Q: What is the starting design, and how does it sit?

A: It is a nanobody against a periplasmic protein from Neisseria sp. 3986. All structures and binding outcomes here are computed, not measured.

Target: MKKTFTALLISAAAASPLAMAKDVNIAENTSGLPAAQVENIARAAMALGAKEPLVIQKSADGVRISGSDSAVCQVKLSQDANPKILNVSCKK

Nanobody: QVQLVESGGGLVQAGGSLRLSCAASGSSISDKVMGWYRQAPGKQRELVAAINTDGSANYADSVKGRFTLSRDNAKNTVYLQMNSLKPEDTAVYYCNVLLDPEYWGQGTQVTVSS

A model of the two together, with the target as the first chain:
Amino acid sequence: MKKTFTALLISAAAASPLAMAKDVNIAENTSGLPAAQVENIARAAMALGAKEPLVIQKSADGVRISGSDSAVCQVKLSQDANPKILNVSCKK
Amino acid sequence: QVQLVESGGGLVQAGGSLRLSCAASGSSISDKVMGWYRQAPGKQRELVAAINTDGSANYADSVKGRFTLSRDNAKNTVYLQMNSLKPEDTAVYYCNVLLDPEYWGQGTQVTVSS
């Protein structure tokens, strides 16, 4: 004989440990951007292949992010007070 | 305010394929660099691919050659074609902008069984 179902209540207990963001290791930052924007750009570059420590330098139309592994991301920014990313190009 | 709705996830065997969609409403995304992110349990959300307004794309090493990003600006939509899926690709997938993401959709679950 088959018996009744087992009701496994999978609810509310999803208060899992916070995934804590580590600080990004930036050896040099000459971009002049606000810290929050620097962090977002740096994390994007790391996700796209750049390895810490990073070097972030102002370029003619945005910033260049160099990783320790020769990966380079060029990030083109708009020139207004609230810049947007216009292009991202990463090469090794 | 842009609203983003991810779809196309599901359960698939290793080696299989899925196509994710990110439909935007409330604002055009045609002038934005868009990203796909994923979050596995207990991990931080990570960017896996980004697409420029001209359709050129950049990929994380873990997905290069297997994932292809595309956009259809007339439909205000971005797509992620995922081929040769592996169990480590199991995550909730989200789309967003790269610089100042404010809102996250519910995402779409991708589960790859061995």
């Amino acid at each position: 004989m088959k018996k009744t179902f087992t009701a496994l209540l999978i609810s509310a207990a999803a208060a899992s440990p916070l995934a804590m963001a580590k600080d990004v290791n930036i050896a040099e930052n000459t971009s002049g951007l606000p810290a929050a924007q620097v962090e977002n750009i740096a994390r994007a570059a790391m996700a796209l292949g750049a390895k810490e420590p990073l070097v972030i330098q102002k370029s003619a139309d945005g910033v260049r992010i160099s990783g320790s592994d020769s990966a380079v991301c060029q990030v083109k920014l708009s020139q207004d007070a609230n810049p947007k990313i216009l292009n991202v190009s990463c090469k090794k | 305010q842009v609203q983003l709705v991810e779809s196309g996830g599901g359960l698939v065997q290793a080696g299989g394929s899925l196509r994710l969609s990110c439909a935007a409403s409330g604002s055009s995304i045609s002038d934005k660099v868009m990203g796909w992110y994923r979050q596995a349990p207990g991990k931080q959300r990570e960017l896996v691919a980004a697409i420029n307004t001209d359709g050129s794309a950049n990929y994380a090493d873990s997905v290069k050659g297997r994932f292809t990003l595309s956009r259809d600006n007339a439909k205000n939509t971005v797509y992620l074609q995922m081929n040769s899926l592996k169990p480590e690709d199991t995550a909730v997938y989200y789309c967003n902008v790269l610089l100042d993401p404010e809102y996250w959709g519910q995402g779409t679950q991708v589960t790859v069984s061995s």

Numbering runs sequentially along each chain. The nanobody's framework Leu47 rests on the target's helix at Ala44, Ala47 and Leu48. In CDR2, Asn52 and Asn58 hydrogen-bond to a target strand's backbone. Val33 in CDR1 and Leu98 and Leu99 in CDR3 gather around target Ile85, while Asp31 and Asp61 form salt bridges to target Lys84 and Lys92. This design is the first template, the best so far, on which changes are made.

Q: True or false: Val33 to Ile with Asp100 to Asn would favor binding.

A: False; predicted binding falls sharply. CDR3's Asn100 hydrogen-bonds to target Asn40, but Ile33 gives up valine's packing on target Ile85 and Leu86, and Leu98 and Leu99 lose contacts too. The larger side chain may fit poorly.

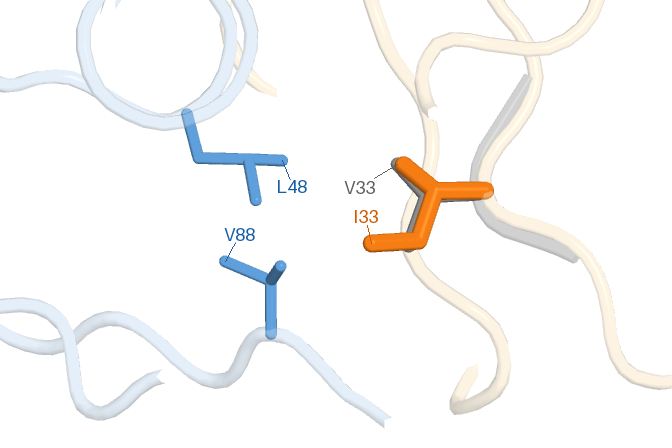
Val33 to Ile near target Leu48 and Val88, with old side chains gray, new ones orange and target residues blue. Each close-up shows one of several predicted models, with close polar atoms joined by dashes; the text follows the consensus of the predictions, so the two can differ.

Q: Does Tyr59 to Glu with Leu99 to Phe strengthen or weaken the complex?

A: It weakens it in the model, and the pose shifts. CDR2's position 59 grazes target Leu48 either way. Phe99 keeps target Ile41 and Ile85 but loses Gln37, Lys84 and the backbone bond to Asn40, perhaps because its ring is too bulky.

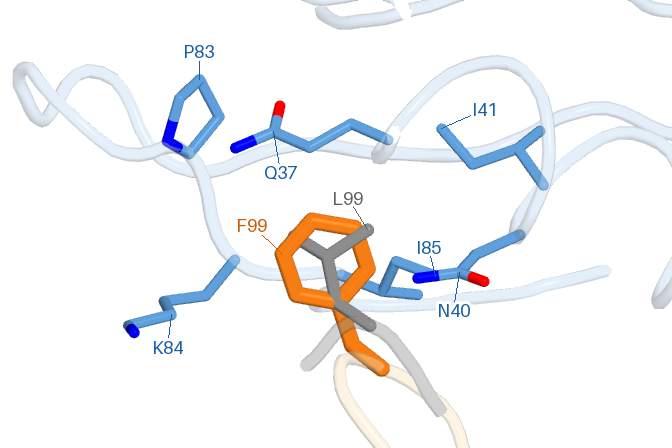
Leu99 to Phe, with target Gln37, Asn40, Ile41, Lys84 and Ile85.

Q: Is binding gained or reduced with Asp31 to Ser and Asp100 to Asn?

A: Reduced, by prediction. Neutral Ser31 forfeits the salt bridge to target Lys84, and Leu98 leaves target Ile85. Asn100's new backbone bond to target Asn40 apparently cannot compensate.

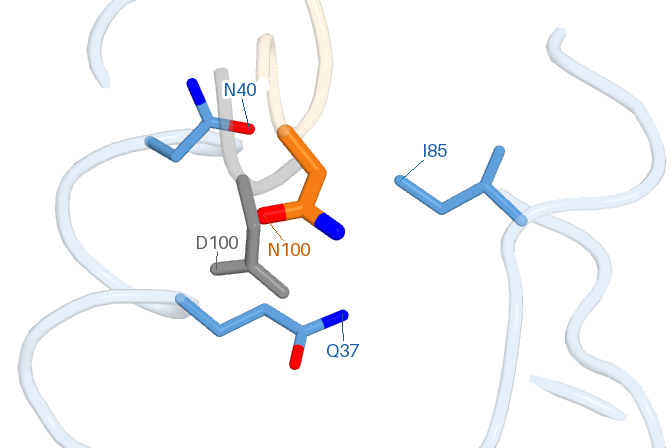
Asp100 to Asn, with target Gln37, Asn40 and Ile85.

Q: Characterise the outcome of Leu98 to Gly with Leu99 to Val.

A: Predicted binding is greatly impaired, with no reliable pose. Both leucines cover target Ile85 in the template, so shrinking them plausibly removes too much packing and loosens CDR3.

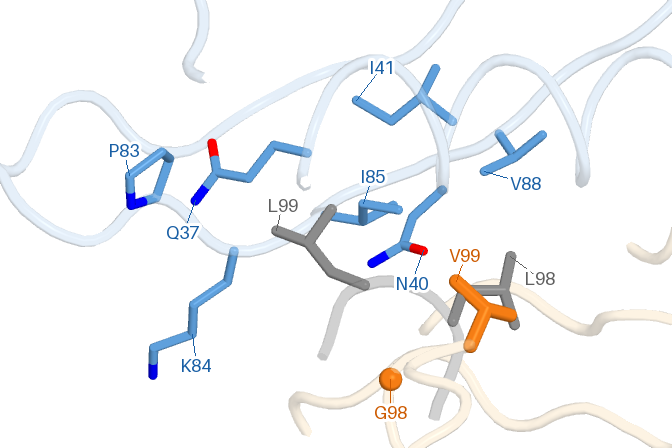
Leu98 to Gly and Leu99 to Val, overlaid on the template's pose near target Asn40, Ile41 and Ile85.

Q: Would Leu99 to Asn with Asp100 to Arg be expected to raise or lower binding?

A: Raise it, most likely. Asn99 keeps leucine's packing on target Lys84 and Ile85, and its amide adds a hydrogen bond to the Ile85 backbone. Arg100 lies against target Asn40, which aspartate only brushes. Either change could be responsible, and both enter the template.

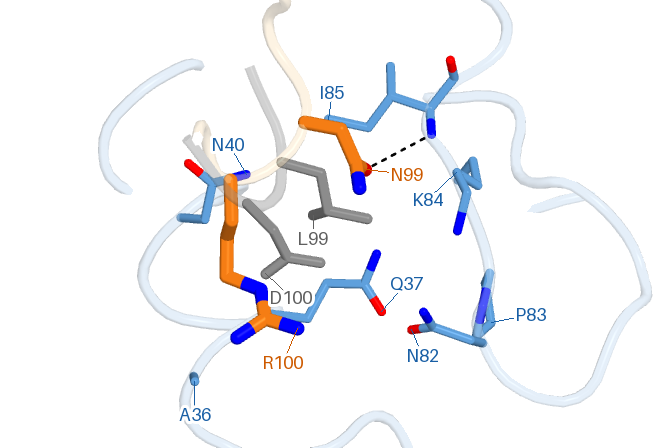
Leu99 to Asn and Asp100 to Arg, with target Gln37, Asn40, Lys84 and Ile85.

Q: True or false: Tyr59 to Ile with Arg100 to Tyr would favor binding.

A: False; the prediction is far poorer. Position 59 still grazes target Leu48, while Tyr100 abandons target Asn40 and only skims Lys84. Losing that hold on the helix may be the cost.

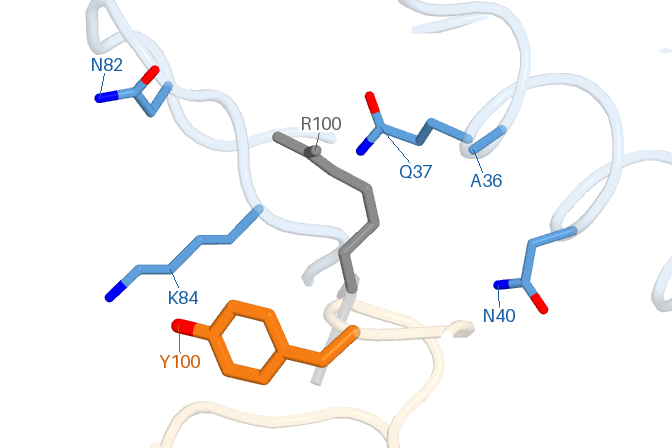
Arg100 to Tyr, with target Gln37, Asn40 and Lys84.

Q: Does Tyr59 to Phe with Leu98 to Pro strengthen or weaken the complex?

A: It weakens the modelled complex greatly, and the pose differs. Phe59 has no lasting contact. The template's Leu98 touches target Ile85 and bonds to Asn40 through its backbone; Pro98 instead meets target Arg43, Ala44 and Ala47. Proline's restricted backbone, lacking an amide hydrogen, may disrupt the loop.

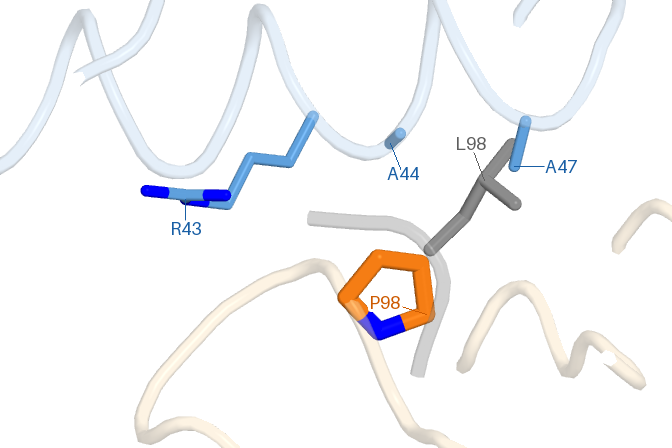
Leu98 to Pro, with target Arg43, Ala44 and Ala47.

Q: Is binding gained or reduced with Thr53 to Ser and Arg100 to Leu?

A: Gained, by a large predicted margin. Leu100 extends arginine's contact with target Asn40 to Ala36 and Gln37, and Val33 picks up target Asn87. Leucine's nonpolar branch seems to fit this helix face. CDR2's position 53 has no lasting contact either way, though serine could help indirectly. Both changes join the template.

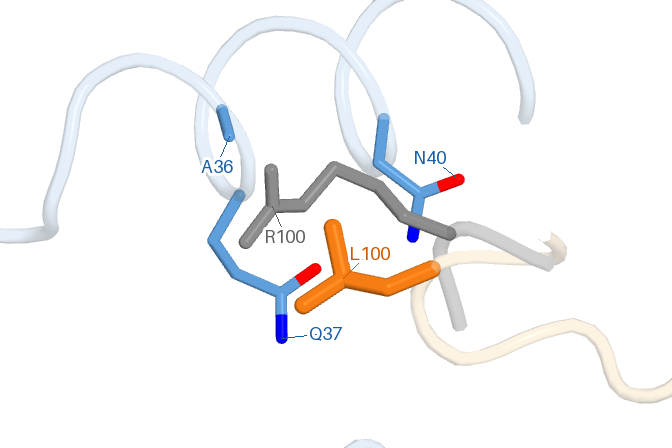
Arg100 to Leu, with target Ala36, Gln37 and Asn40.

Q: Characterise the outcome of Ala50 to Tyr with Asn99 to Trp.

A: Modelled binding is severely impaired. CDR2's Tyr50 adds packing on target Leu48 and Val88 and a bond to the Val88 backbone. But Trp99, despite reaching target Ile41, loses the hydrogen bonds the template's Asn99 makes to Gln37 and Ile85. The pose shifts and Leu100 leaves target Ala36, suggesting crowding.

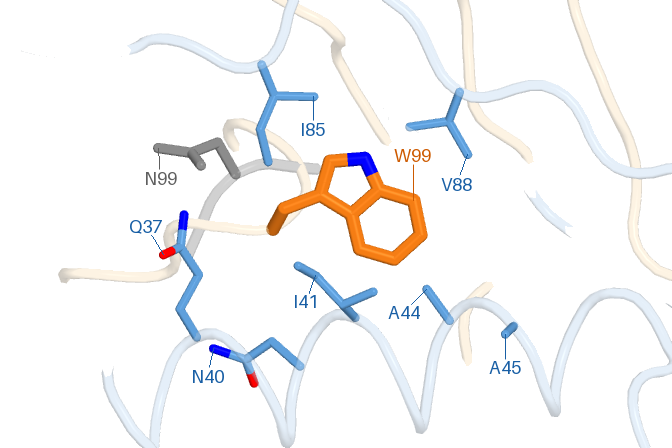
Asn99 to Trp, with target Gln37, Asn40, Ile41, Ile85 and Val88.

Q: Would Asp54 to Ala with Leu98 to Met be expected to raise or lower binding?

A: Lower it considerably, most likely. CDR2's Ala54 loses a faint contact with target Asn87. Met98 keeps the backbone bond to target Asn40 but trades Val88 for Ala47. The pose shifts, pulling Val33 off target Leu86 and Asn87. Leucine's branched shape may hold the alignment better.

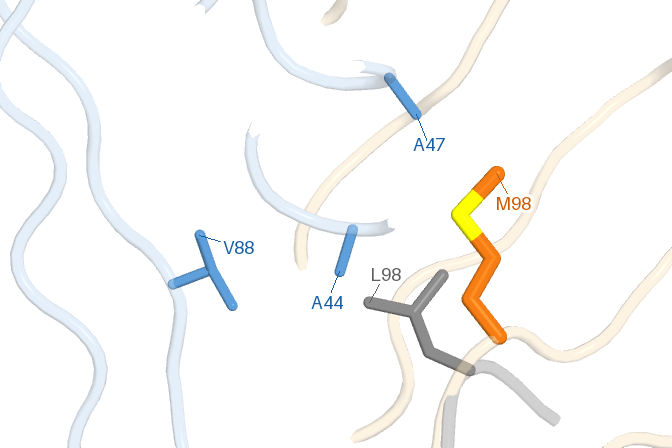
Leu98 to Met, with target Ala44, Ala47 and Val88.

Q: True or false: Asn52 to Leu with Pro101 to Thr would favor binding.

A: False; it is predicted to be far worse, and no dependable pose emerges. Leucine's side chain cannot replace Asn52's hydrogen bond to the target's Val88 backbone. Pro101 only brushes target Asn40 but may brace CDR3.

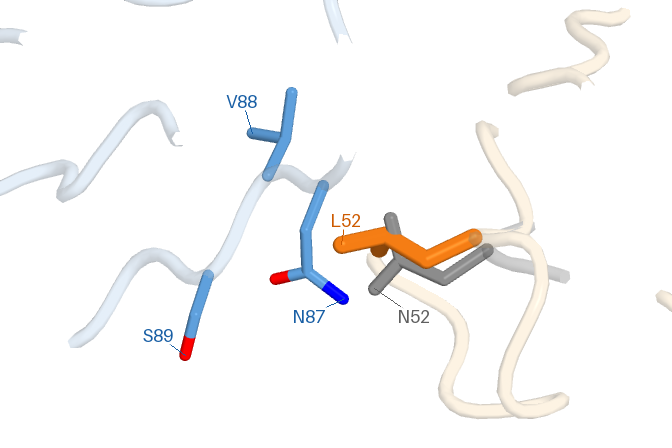
Asn52 to Leu, overlaid on the template's pose beside target Asn87, Val88 and Ser89.

Q: Does Leu98 to Ile with Leu100 to Ile strengthen or weaken the complex?

A: It weakens it, by prediction. Both isoleucines keep the leucines' contacts, and Ile98 adds target Ile85, so the contacts do not explain the drop. Branching nearer the backbone might strain the loop.

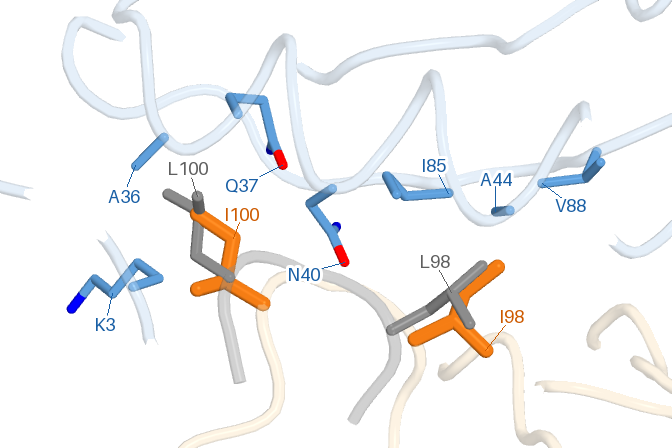
Leu98 to Ile and Leu100 to Ile, with target Ala36, Gln37, Asn40, Ile85 and Val88.

Q: Is binding gained or reduced with Asn52 to Ile and Leu100 to Trp?

A: Greatly reduced in the model, which finds no convincing pose. Ile52 lacks the amide that bonds to target Val88, and tryptophan may be too large for leucine's place against target Ala36, Gln37 and Asn40.

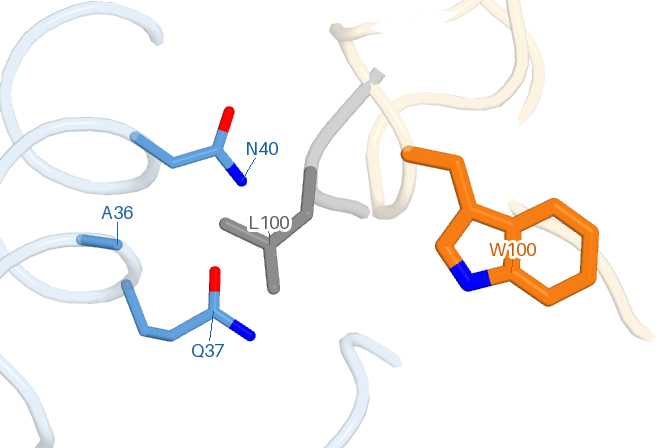
Leu100 to Trp, overlaid on the template's pose at target Ala36, Gln37 and Asn40.

Q: Characterise the outcome of Asn52 to Asp with Leu100 to Met.

A: Predicted binding is heavily impaired, and the pose is uncertain. Aspartate resembles asparagine in shape but cannot donate a hydrogen bond to the target's strand. Flexible methionine may also sit less well on the helix; the effects cannot be separated.

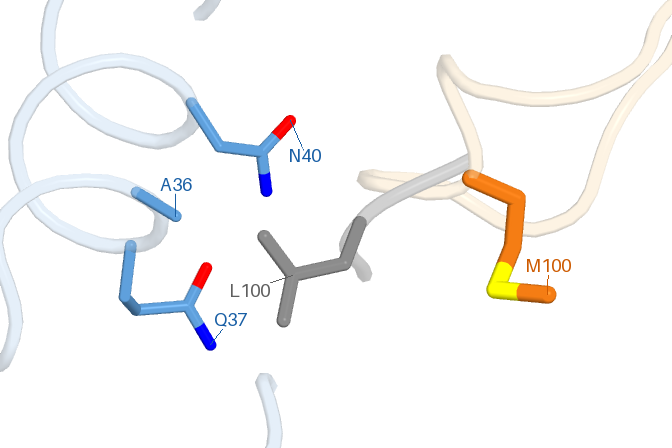
Leu100 to Met, overlaid on the template's pose at target Ala36, Gln37 and Asn40.

Q: Would Asp54 to Leu with Tyr59 to Trp be expected to raise or lower binding?

A: Lower it steeply, most likely, with no trustworthy pose. The original residues only skim target Asn87 and Leu48, respectively, so direct contacts explain little. They may support CDR2's shape.

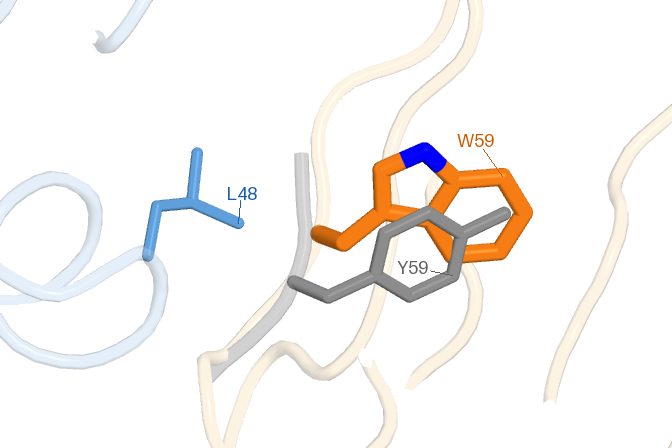
Tyr59 to Trp, with target Leu48.

Q: True or false: Asn52 to Asp with Leu98 to Lys would favor binding.

A: False; predicted binding drops, and the pose differs. Asp52 loses target Asn87 and the Val88 backbone bond, meeting Leu48 instead. Lys98 exchanges target Asn40 and Val88 for Ala44. Charges seem ill suited to these two sites.

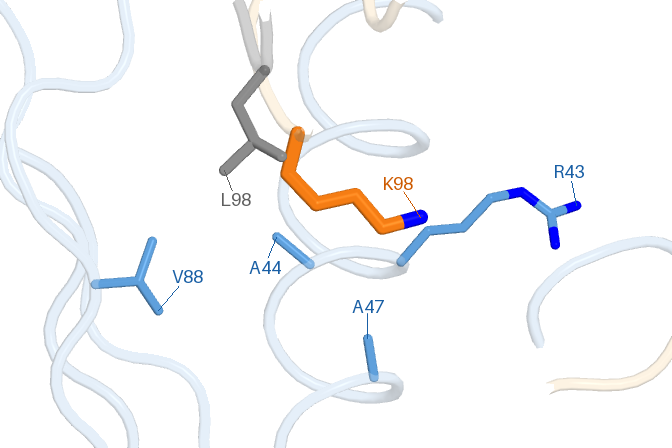
Leu98 to Lys, with target Arg43, Ala44, Ala47 and Val88.

Q: Which design is best overall?

A: The template carrying Thr53 to Ser, Leu99 to Asn and Asp100 to Leu. It is predicted to bind far better than the start, with a confidently modelled interface.

Final nanobody: QVQLVESGGGLVQAGGSLRLSCAASGSSISDKVMGWYRQAPGKQRELVAAINSDGSANYADSVKGRFTLSRDNAKNTVYLQMNSLKPEDTAVYYCNVLNLPEYWGQGTQVTVSS

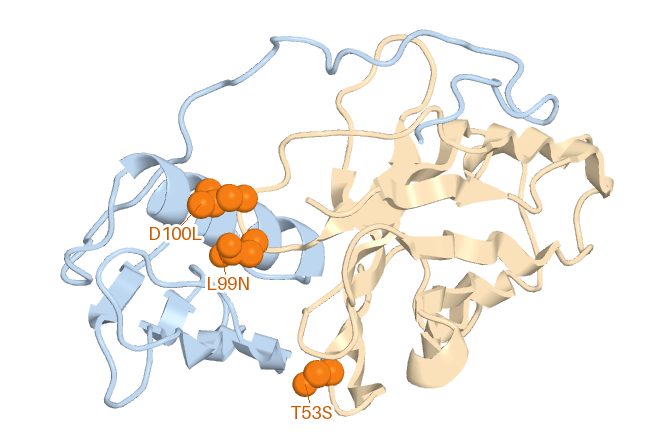
The whole final complex, with the target pale blue, the nanobody pale orange and changed side chains as orange spheres.

Q: What does this target want from a binder?

A: The predictions favor hydrogen bonds to its backbone: the nanobody's Asn52 and Asn58 to Val88, Asn58 also to Cys90, and Asn99 to Ile85. They favor modest nonpolar side chains alongside: Val33 on target Ile85 through Asn87, Leu98 on Val88 with its backbone bonded to Asn40, and Leu47 and Leu100 on the helix. Asp61 supplies an acidic partner for target Lys92.

They disfavor replacing Asn52 or Leu98, placing aromatic rings at 99 or 100, and altering the lightly touching Asp54 or Tyr59. Because every variant pairs two changes, these single-position preferences remain inferences.